# A minibinder for ferrous iron transport protein A

A valine on one strand of ferrous iron transport protein A offers a binder two things: a branched hydrophobic side chain to pack against and an exposed backbone for hydrogen bonding. A 79-residue minibinder was modelled over this site and then mutated, each variant being built from the best design so far and compared with it. All structures were predictions, and every outcome came from scoring their interfaces, with nothing measured.

Target: MNTTLDRLSPGETATVTALDVEGPQRRRLMDLGILPGTRIRADRSSPLGDPTAYLVRGSLLVLRRNHAGRIHVDRHQG

Starting binder: STITFVINLNSPDKWDRLIDVVLEMQDIAFEKDSPELARKIRKAAAETKEAIERGEEKEVTVRDEDGLTFIVTVKRLGQ

Folding the sequences together gives this model.
Amino acid sequence: MNTTLDRLSPGETATVTALDVEGPQRRRLMDLGILPGTRIRADRSSPLGDPTAYLVRGSLLVLRRNHAGRIHVDRHQG
Amino acid sequence: STITFVINLNSPDKWDRLIDVVLEMQDIAFEKDSPELARKIRKAAAETKEAIERGEEKEVTVRDEDGLTFIVTVKRLGQ
Repeated sequence: MNTTLDRLSPGETATVTALDVEGPQRRRLMDLGILPGTRIRADRSSPLGDPTAYLVRGSLLVLRRNHAGRIHVDRHQG
Repeated sequence: STITFVINLNSPDKWDRLIDVVLEMQDIAFEKDSPELARKIRKAAAETKEAIERGEEKEVTVRDEDGLTFIVTVKRLGQ
């Protein structure tokens, strides 16, 4: 249930609970639409498993694991 | 200045290419510290994904206020 965004498998959805980043990197994530309360779905990863594409409200964003691993989420149960 | 990306619908790697293209545009927007450009890129990325899903050729354009333009072209190319 509580985990980080990088641990979602393709197709899983979650709600963002916290951003464990500071300064400019925090702002960059927020500019991508990632805020506490944001609903997000893992879409697909590159062949090496990094980076990963995520869907937010019909928008697509791509995150590297080092950033996705600092985004705390409440994983939705299937 | 204009940066052009091509995604070939006939390539088995078209989805991996989409990921790389979006990441590159995002990195540029972050270097420019431009939330407006980042927002435009998110919308353009979704539009591009839909074109690939539907097998539709399309040109998706993103412009910022500083004159930087991204063109993402989804098209069928030969092998």

The binder's first helix crossed that valine, the target's Val62, and reached its Arg44 and Arg64. The second helix ran past the target's Asp31, Leu32, Ser59 and Leu60.

## Asp27→Ala

The binder's Asp27, in the first helix, formed a salt bridge with the target's Arg64. Changing it to alanine was predicted to be very harmful, and no reliable binding pose emerged. Alanine has no charge to offer arginine, so the starting design may have relied on this pair to hold its position.

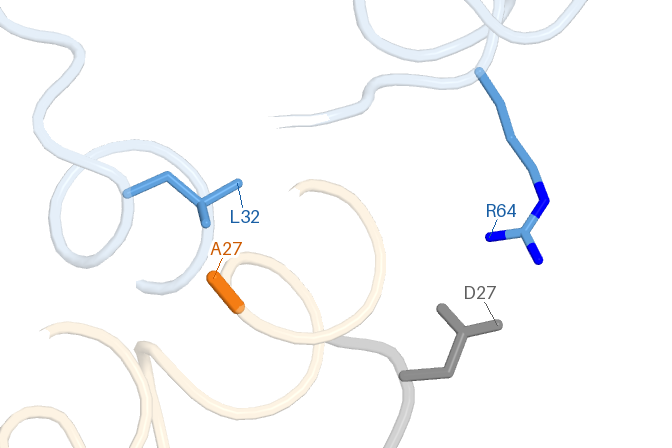
Asp27→Ala is laid onto the earlier pose near the target's Leu32 and Arg64, with the old side chain gray, the new one orange and target residues blue. Here and below, any dashes link polar atoms that lie close in one sampled model; a bond that most other predictions lack is treated as absent in the text.

## Gln26→Asn and Phe30→Met

The binder's Gln26 touched the target's Leu32 and Val62 and hydrogen-bonded to the Val62 backbone, while Phe30 rested against the target's Arg28 and Leu32. Computed binding fell sharply with this pair, leaving the placement uncertain. Asparagine is one carbon shorter than glutamine and may not have reached the backbone, though the loss of the aromatic ring could also have mattered.

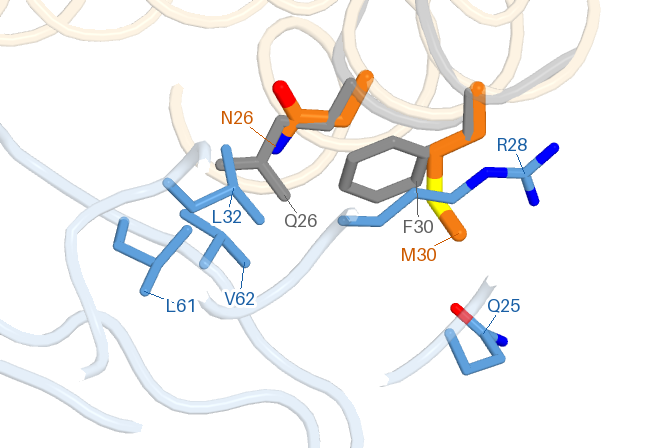
Gln26→Asn and Phe30→Met are shown with the target's Arg28, Leu32 and Val62.

## Ile19→Gln and Lys49→Asn

In the first helix, Ile19 nestled among the target's Arg44, Ser45, Ala53 and Val62. In the second, Lys49 lay across the target's Leu55 and Leu60. The variant was inferior by the score.

Gln19 hydrogen-bonded to the backbone of the target's Arg44 and Ser46, but Asn49 touched only Leu60, and the binder's Leu18 left Leu60. The polar bonds apparently did not repay the lost hydrophobic packing.

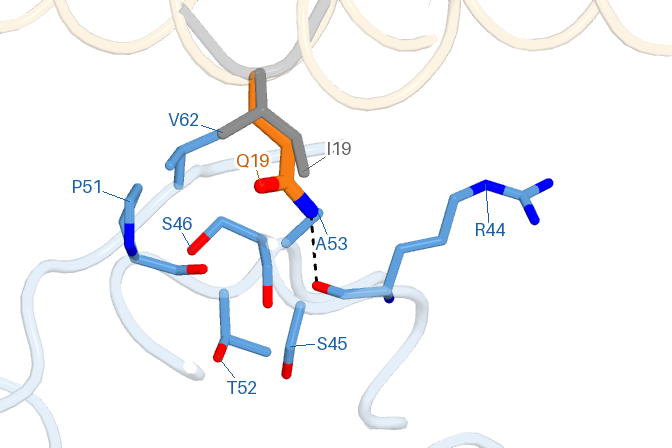
Ile19→Gln is shown with the target's Arg44, Ser45, Ser46, Ala53 and Val62.

## Leu18→Asp and Leu23→Arg

Both leucines belonged to the first helix, Leu18 meeting the target's Leu60 and Leu23 its Pro51, Val62 and Arg64. Replacing them was predicted to be severely harmful, and the model found no convincing complex. Burying charges against hydrophobic groups is costly, and Arg23 might also have repelled the target's Arg64. Either mutation could have been responsible.

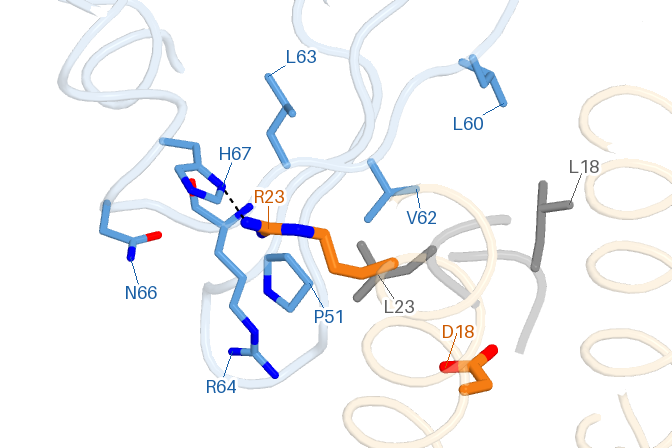
Leu18→Asp and Leu23→Arg are shown with the target's Pro51, Leu60, Val62 and Arg64.

## Ala38→Leu and Arg42→Ser

In the second helix, Ala38 only grazed the target's Asp31. Arg42 hydrogen-bonded to the backbone of the target's Asp31 and Leu32 and leaned on Leu32 and Ser59. Computed binding went up greatly, and this became the best design so far.

Leu38 packed against the target's Leu32, and the backbone of Ser42 hydrogen-bonded to that of the target's Leu60. The binder's Lys49 gained a salt bridge to the target's Asp43, although its Leu55 contact and the Leu18 contact with Leu60 disappeared. A small residue at 42 may have let the helix settle closer while leucine covered Leu32, but the two effects were not separated.

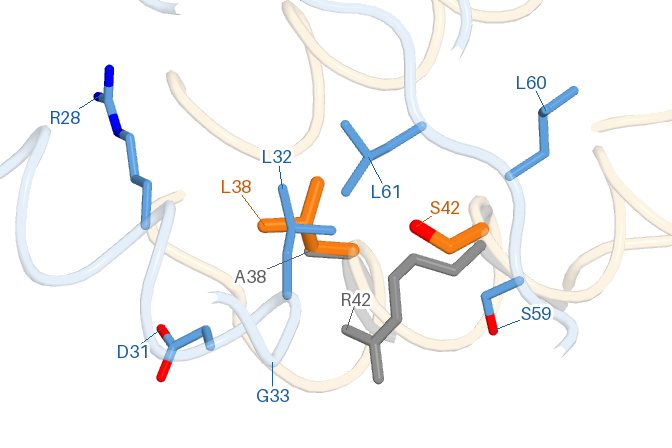
Ala38→Leu and Arg42→Ser are shown with the target's Asp31, Leu32, Ser59 and Leu60.

## Asp27→Arg and Pro35→Ala

The binder's Asp27 still paired with the target's Arg64, and Pro35, in the second helix, touched the target's Asp31. These mutations were predicted to be harmless but brought no gain, so they were not kept.

Ala35 preserved the Asp31 contact, the binder's new arginine found no stable partner, and its Leu23 left Arg64. Given the earlier alanine result, the improved design may have depended less on this salt bridge.

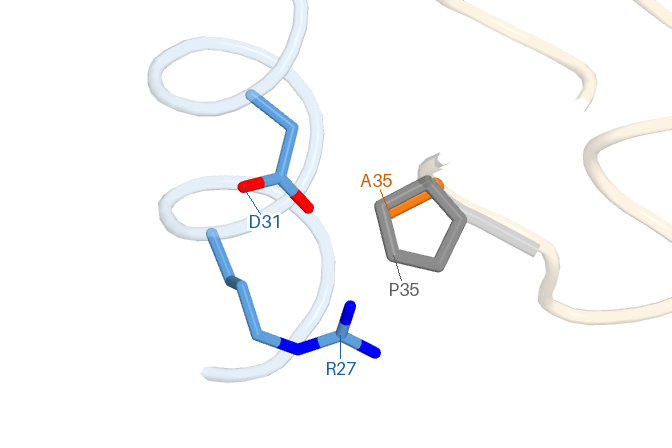
Pro35→Ala is shown with the target's Arg27 and Asp31.

## Phe30→Ser and Lys43→His

The binder's Phe30 now met the target's Arg28 through packing and a backbone hydrogen bond, while Lys43 hardly reached the target's Ser59. Computed binding was essentially unchanged, and the variant was set aside.

Ser30 retained both interactions, His43 hydrogen-bonded to Ser59, and the binder's Leu38 shifted from the target's Leu32 to Arg28. A backbone bond needs no particular side chain, which may explain why the ring seemed dispensable.

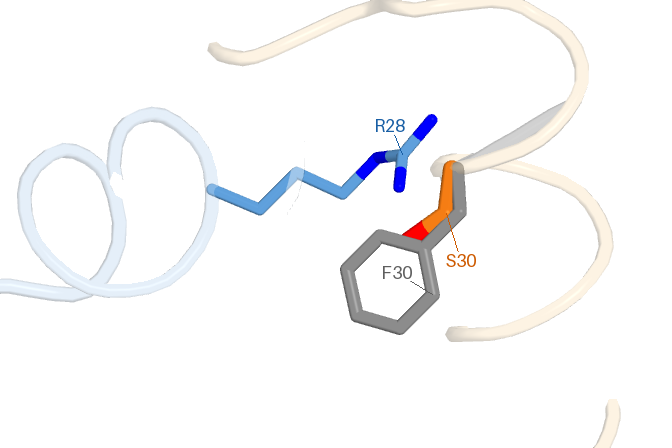
Phe30→Ser is shown with the target's Arg28.

## Ala45→Leu and Lys49→Asp

The binder's Ala45 and Lys49 both lay against the target's Leu60, and Lys49 also paired with its Asp43. By the score, this variant was far inferior.

Despite its size, Leu45 scarcely touched Leu60. Asp49 found a salt bridge to the target's Arg44 but sat near the like charge of Asp43, and the binder's Asp27 lost Arg64. Repulsion, a poorly fitting leucine or both probably disturbed the interface.

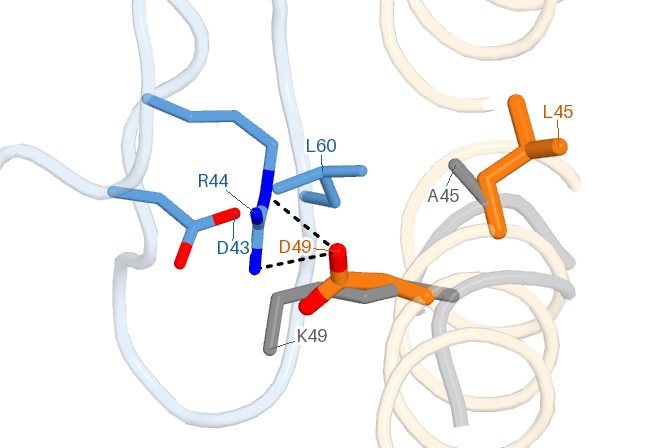
Ala45→Leu and Lys49→Asp are shown with the target's Asp43, Arg44 and Leu60.

## Leu38→Tyr and Arg39→Tyr

The binder's Leu38 contacted the target's Leu32, and Arg39 brushed its Asp31. Two tyrosines were predicted to be neutral and were not carried forward.

Both rings packed on Leu32, and the binder's Ser42 gained a hydrogen bond to the target's Ser59. However, the binder's Ile19 left Val62 and its Pro35 moved from Asp31 to Arg28. Gains and losses seem to have cancelled.

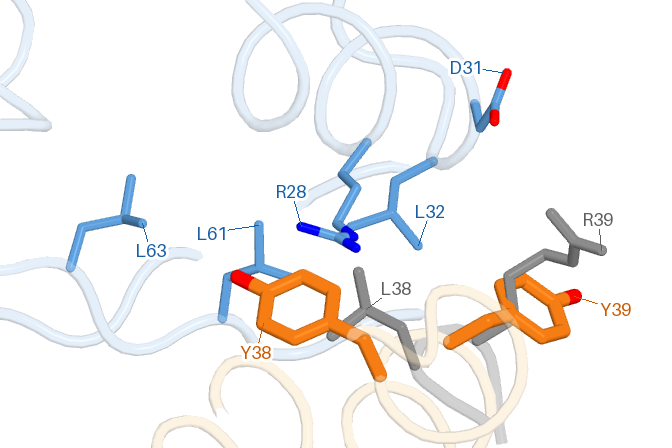
Leu38→Tyr and Arg39→Tyr are shown with the target's Arg28, Asp31 and Leu32.

## Ile19→Leu and Leu23→Val

The binder's Ile19 touched the target's Arg44, Ser45 and Val62, and Leu23 spanned Val62 and Arg64. With these conservative swaps, computed binding went down.

Leu19 gave up Arg44 for the target's Ser46 and Ala53, and the shorter Val23 reached only Val62. Both positions stayed hydrophobic, which suggests that shape and reach mattered too.

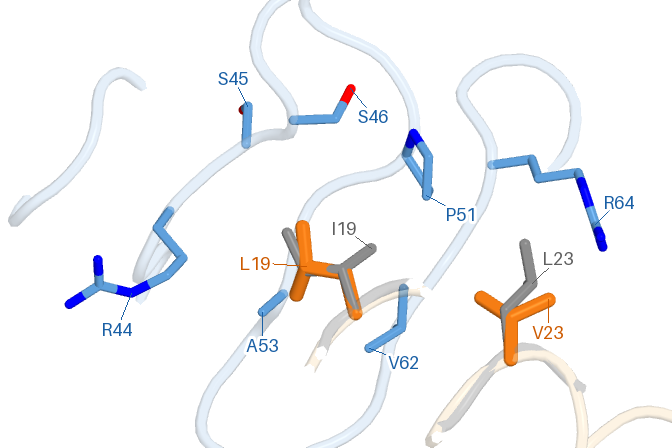
Ile19→Leu and Leu23→Val are shown with the target's Arg44, Ser45, Val62 and Arg64.

## Leu23→Ile and Asp27→Asn

A helical turn apart, the binder's Leu23 and Asp27 both met the target's Arg64, with the leucine also covering Val62. Mutating them was predicted to be harmful.

Ile23 kept those contacts and added the target's Pro51, while the uncharged Asn27 had no lasting partner. The missing salt bridge is a tempting explanation, but it had been lost without penalty when arginine occupied this position. The contacts leave the cause unclear.

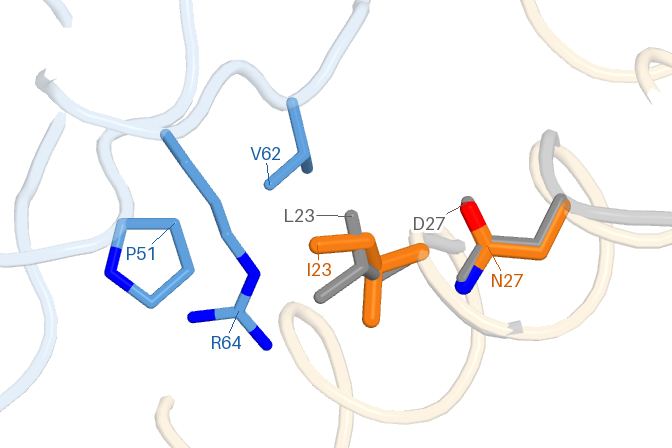
Leu23→Ile and Asp27→Asn are shown with the target's Pro51, Val62 and Arg64.

## Phe30→Met and Ser42→Arg

The binder's Phe30 sat against the target's Arg28, and Ser42 made the backbone bond to its Leu60. Methionine together with the original arginine sent computed binding steeply down.

Met30 still touched Arg28 but lacked the backbone bond. Arg42 returned to the target's Leu32 and Ser59, and the Leu60 bond vanished, as did the Lys49 salt bridge to the target's Asp43. This fits the idea that a bulky residue at 42 held the helix away, although Met30 had now appeared in two poor variants and may have shared the blame.

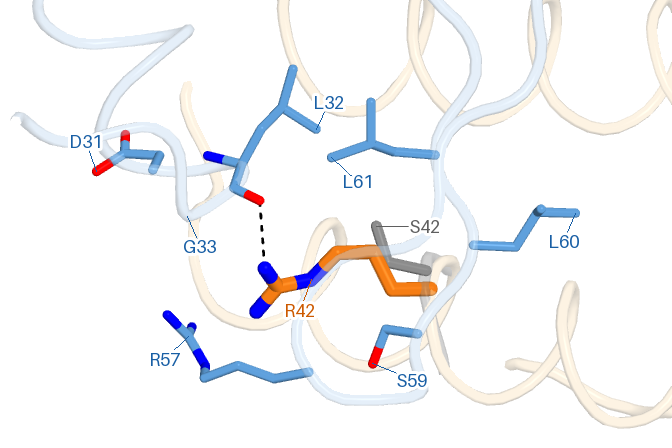
Ser42→Arg is shown with the target's Asp31, Leu32, Ser59 and Leu60.

## Trp15→Arg and Ala46→Leu

Trp15, in the first helix, rested on the target's Arg44, and Ala46, in the second, on its Ser59. The variant was superior by the score and became the best design so far.

Arg15 still packed against Arg44, and the neighbouring binder residue, Asp16, gained a salt bridge to it. Leu46 extended over the target's Gly58 as well as Ser59. Glycine has no side chain, so leucine plausibly filled the space above it, though either mutation could have supplied the gain.

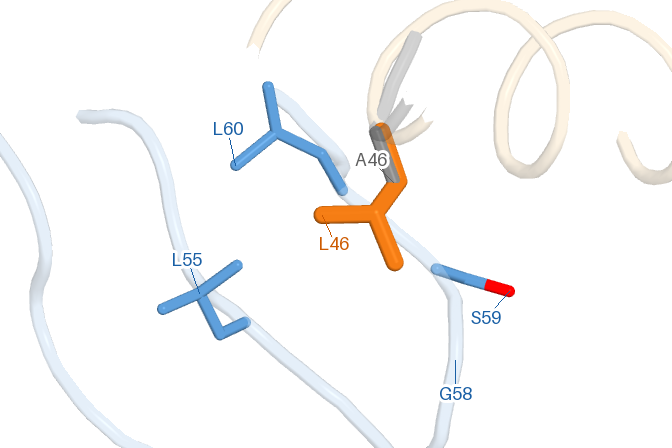
Ala46→Leu is shown with the target's Leu55, Gly58, Ser59 and Leu60.

## Leu38→Ile

In the updated design, the binder's Leu38 made only glancing contact with the target's Arg28 and Leu32. Isoleucine was predicted to be helpful and was carried forward.

Ile38 packed against the target's Asp31 and Leu32. As the only mutation, it earned the credit. Isoleucine branches nearer the backbone than leucine does, which probably placed the same bulk more snugly against the target's helix.

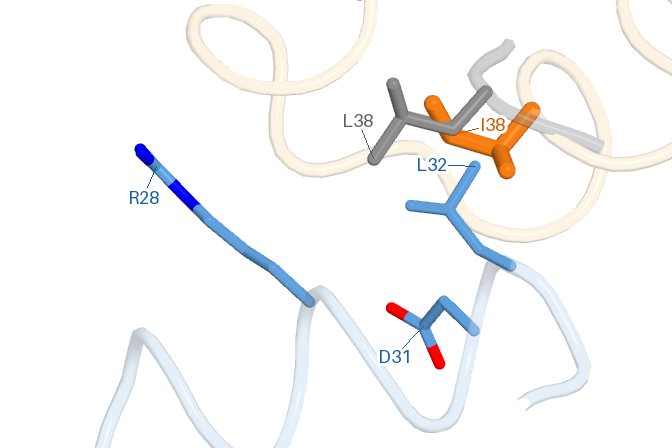
Leu38→Ile is shown with the target's Arg28, Asp31 and Leu32.

## Val22→Trp and Leu46→Asn

The binder's Val22 faced the target's Val62 from the first helix, and Leu46 covered the target's Gly58 and Ser59. This pair was predicted to be highly harmful, with no dependable pose. Tryptophan was probably too large for a space that suited valine, and asparagine may have weakened the packing at 46.

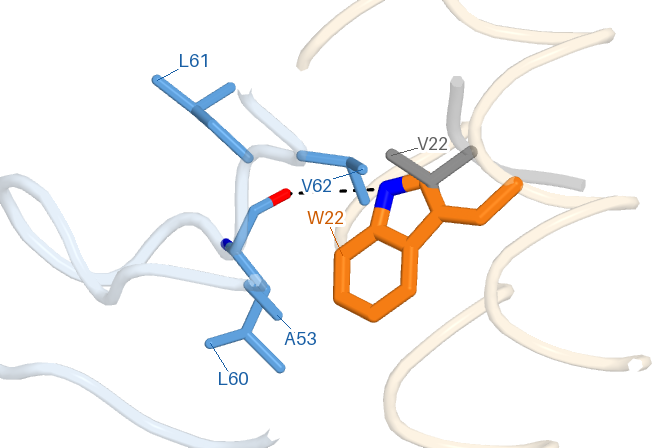
Val22→Trp is shown with the target's Ala53, Leu60, Leu61 and Val62.

## Ile19→Met and Leu46→Ile

The binder's Ile19 lay against the target's Arg44, Ser45 and Val62, and Leu46 against its Gly58 and Ser59. The variant scored as inferior.

Met19 additionally reached the target's Ser46, Thr52 and Ala53, while Ile46 traded Ser59 for Leu60. Elsewhere, the binder's Gln26 lost its packing on Val62, and its Lys49 lost Leu55. Wider contact at one position may have come at the expense of the overall fit.

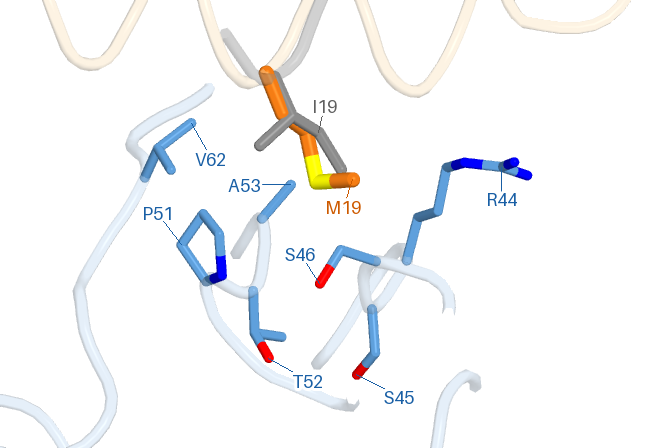
Ile19→Met is shown with the target's Arg44, Ser45, Ser46, Thr52, Ala53 and Val62.

## Leu46→Phe

The binder's Leu46, over the target's Gly58 and Ser59, was next changed alone. Computed binding held about level, and leucine was retained.

Phe46 kept both contacts and reached the target's Leu55, and the binder's Leu18 regained Leu60. The position evidently had room for a ring, but the contacts do not explain why it brought no benefit.

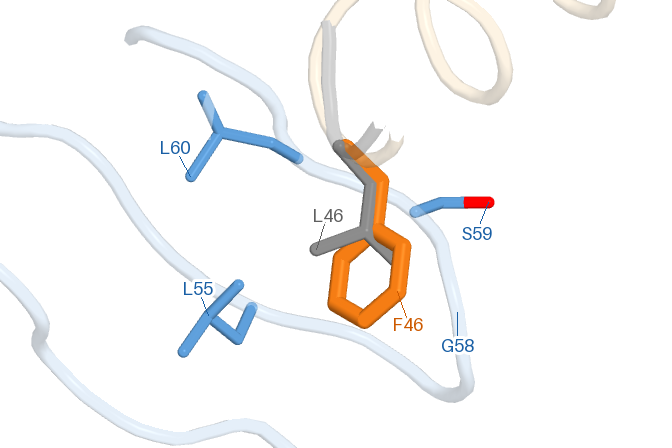
Leu46→Phe is shown with the target's Leu55, Gly58, Ser59 and Leu60.

## The final design

The best design overall carried Trp15→Arg, Ala38→Ile, Arg42→Ser and Ala46→Leu. It was far superior to the start by the score, and its interface was predicted with confidence.

Final binder: STITFVINLNSPDKRDRLIDVVLEMQDIAFEKDSPELIRKISKAALETKEAIERGEEKEVTVRDEDGLTFIVTVKRLGQ

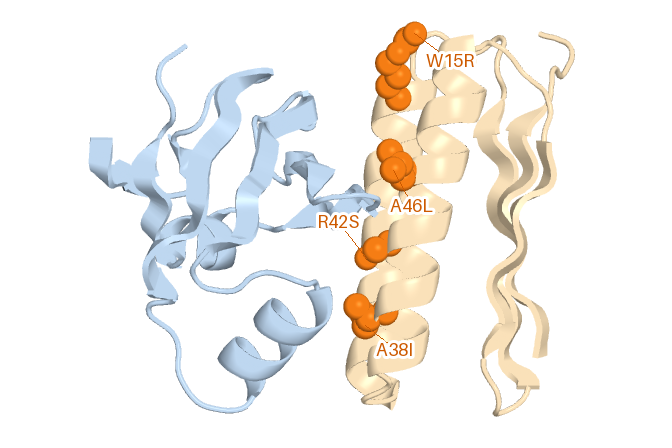
The final complex is shown with the target pale blue, the binder pale orange and the side chains that differ from the start as orange spheres.

## What this target wants from a binder

Along the binder's first helix, the predictions favor Ile19, Val22 and Leu23 around the target's Val62, with Gln26 reaching its backbone. Along the second, they favor isoleucine at 38 against the target's Asp31 and Leu32, a small serine at 42 where the backbone meets Leu60, alanine at 45, and leucine or phenylalanine at 46 over Gly58 and Ser59. Isoleucine's advantage over leucine at 38 was isolated, whereas most other preferences were inferred from paired mutations.

Around this core, the favored design paired the binder's Asp16, Asp27, Asp33 and Lys49 with the target's Arg44, Arg64, Arg27 and Asp43, respectively. Asp27 seemed most important in the starting design.

The predictions argue against charges at binder positions 18 and 23, bulky side chains at 22, 42 and 45, and an acid at 49 beside the target's Asp43. They favor a close fit of both helices, since side chains that simply touched more of the target often brought no computed gain.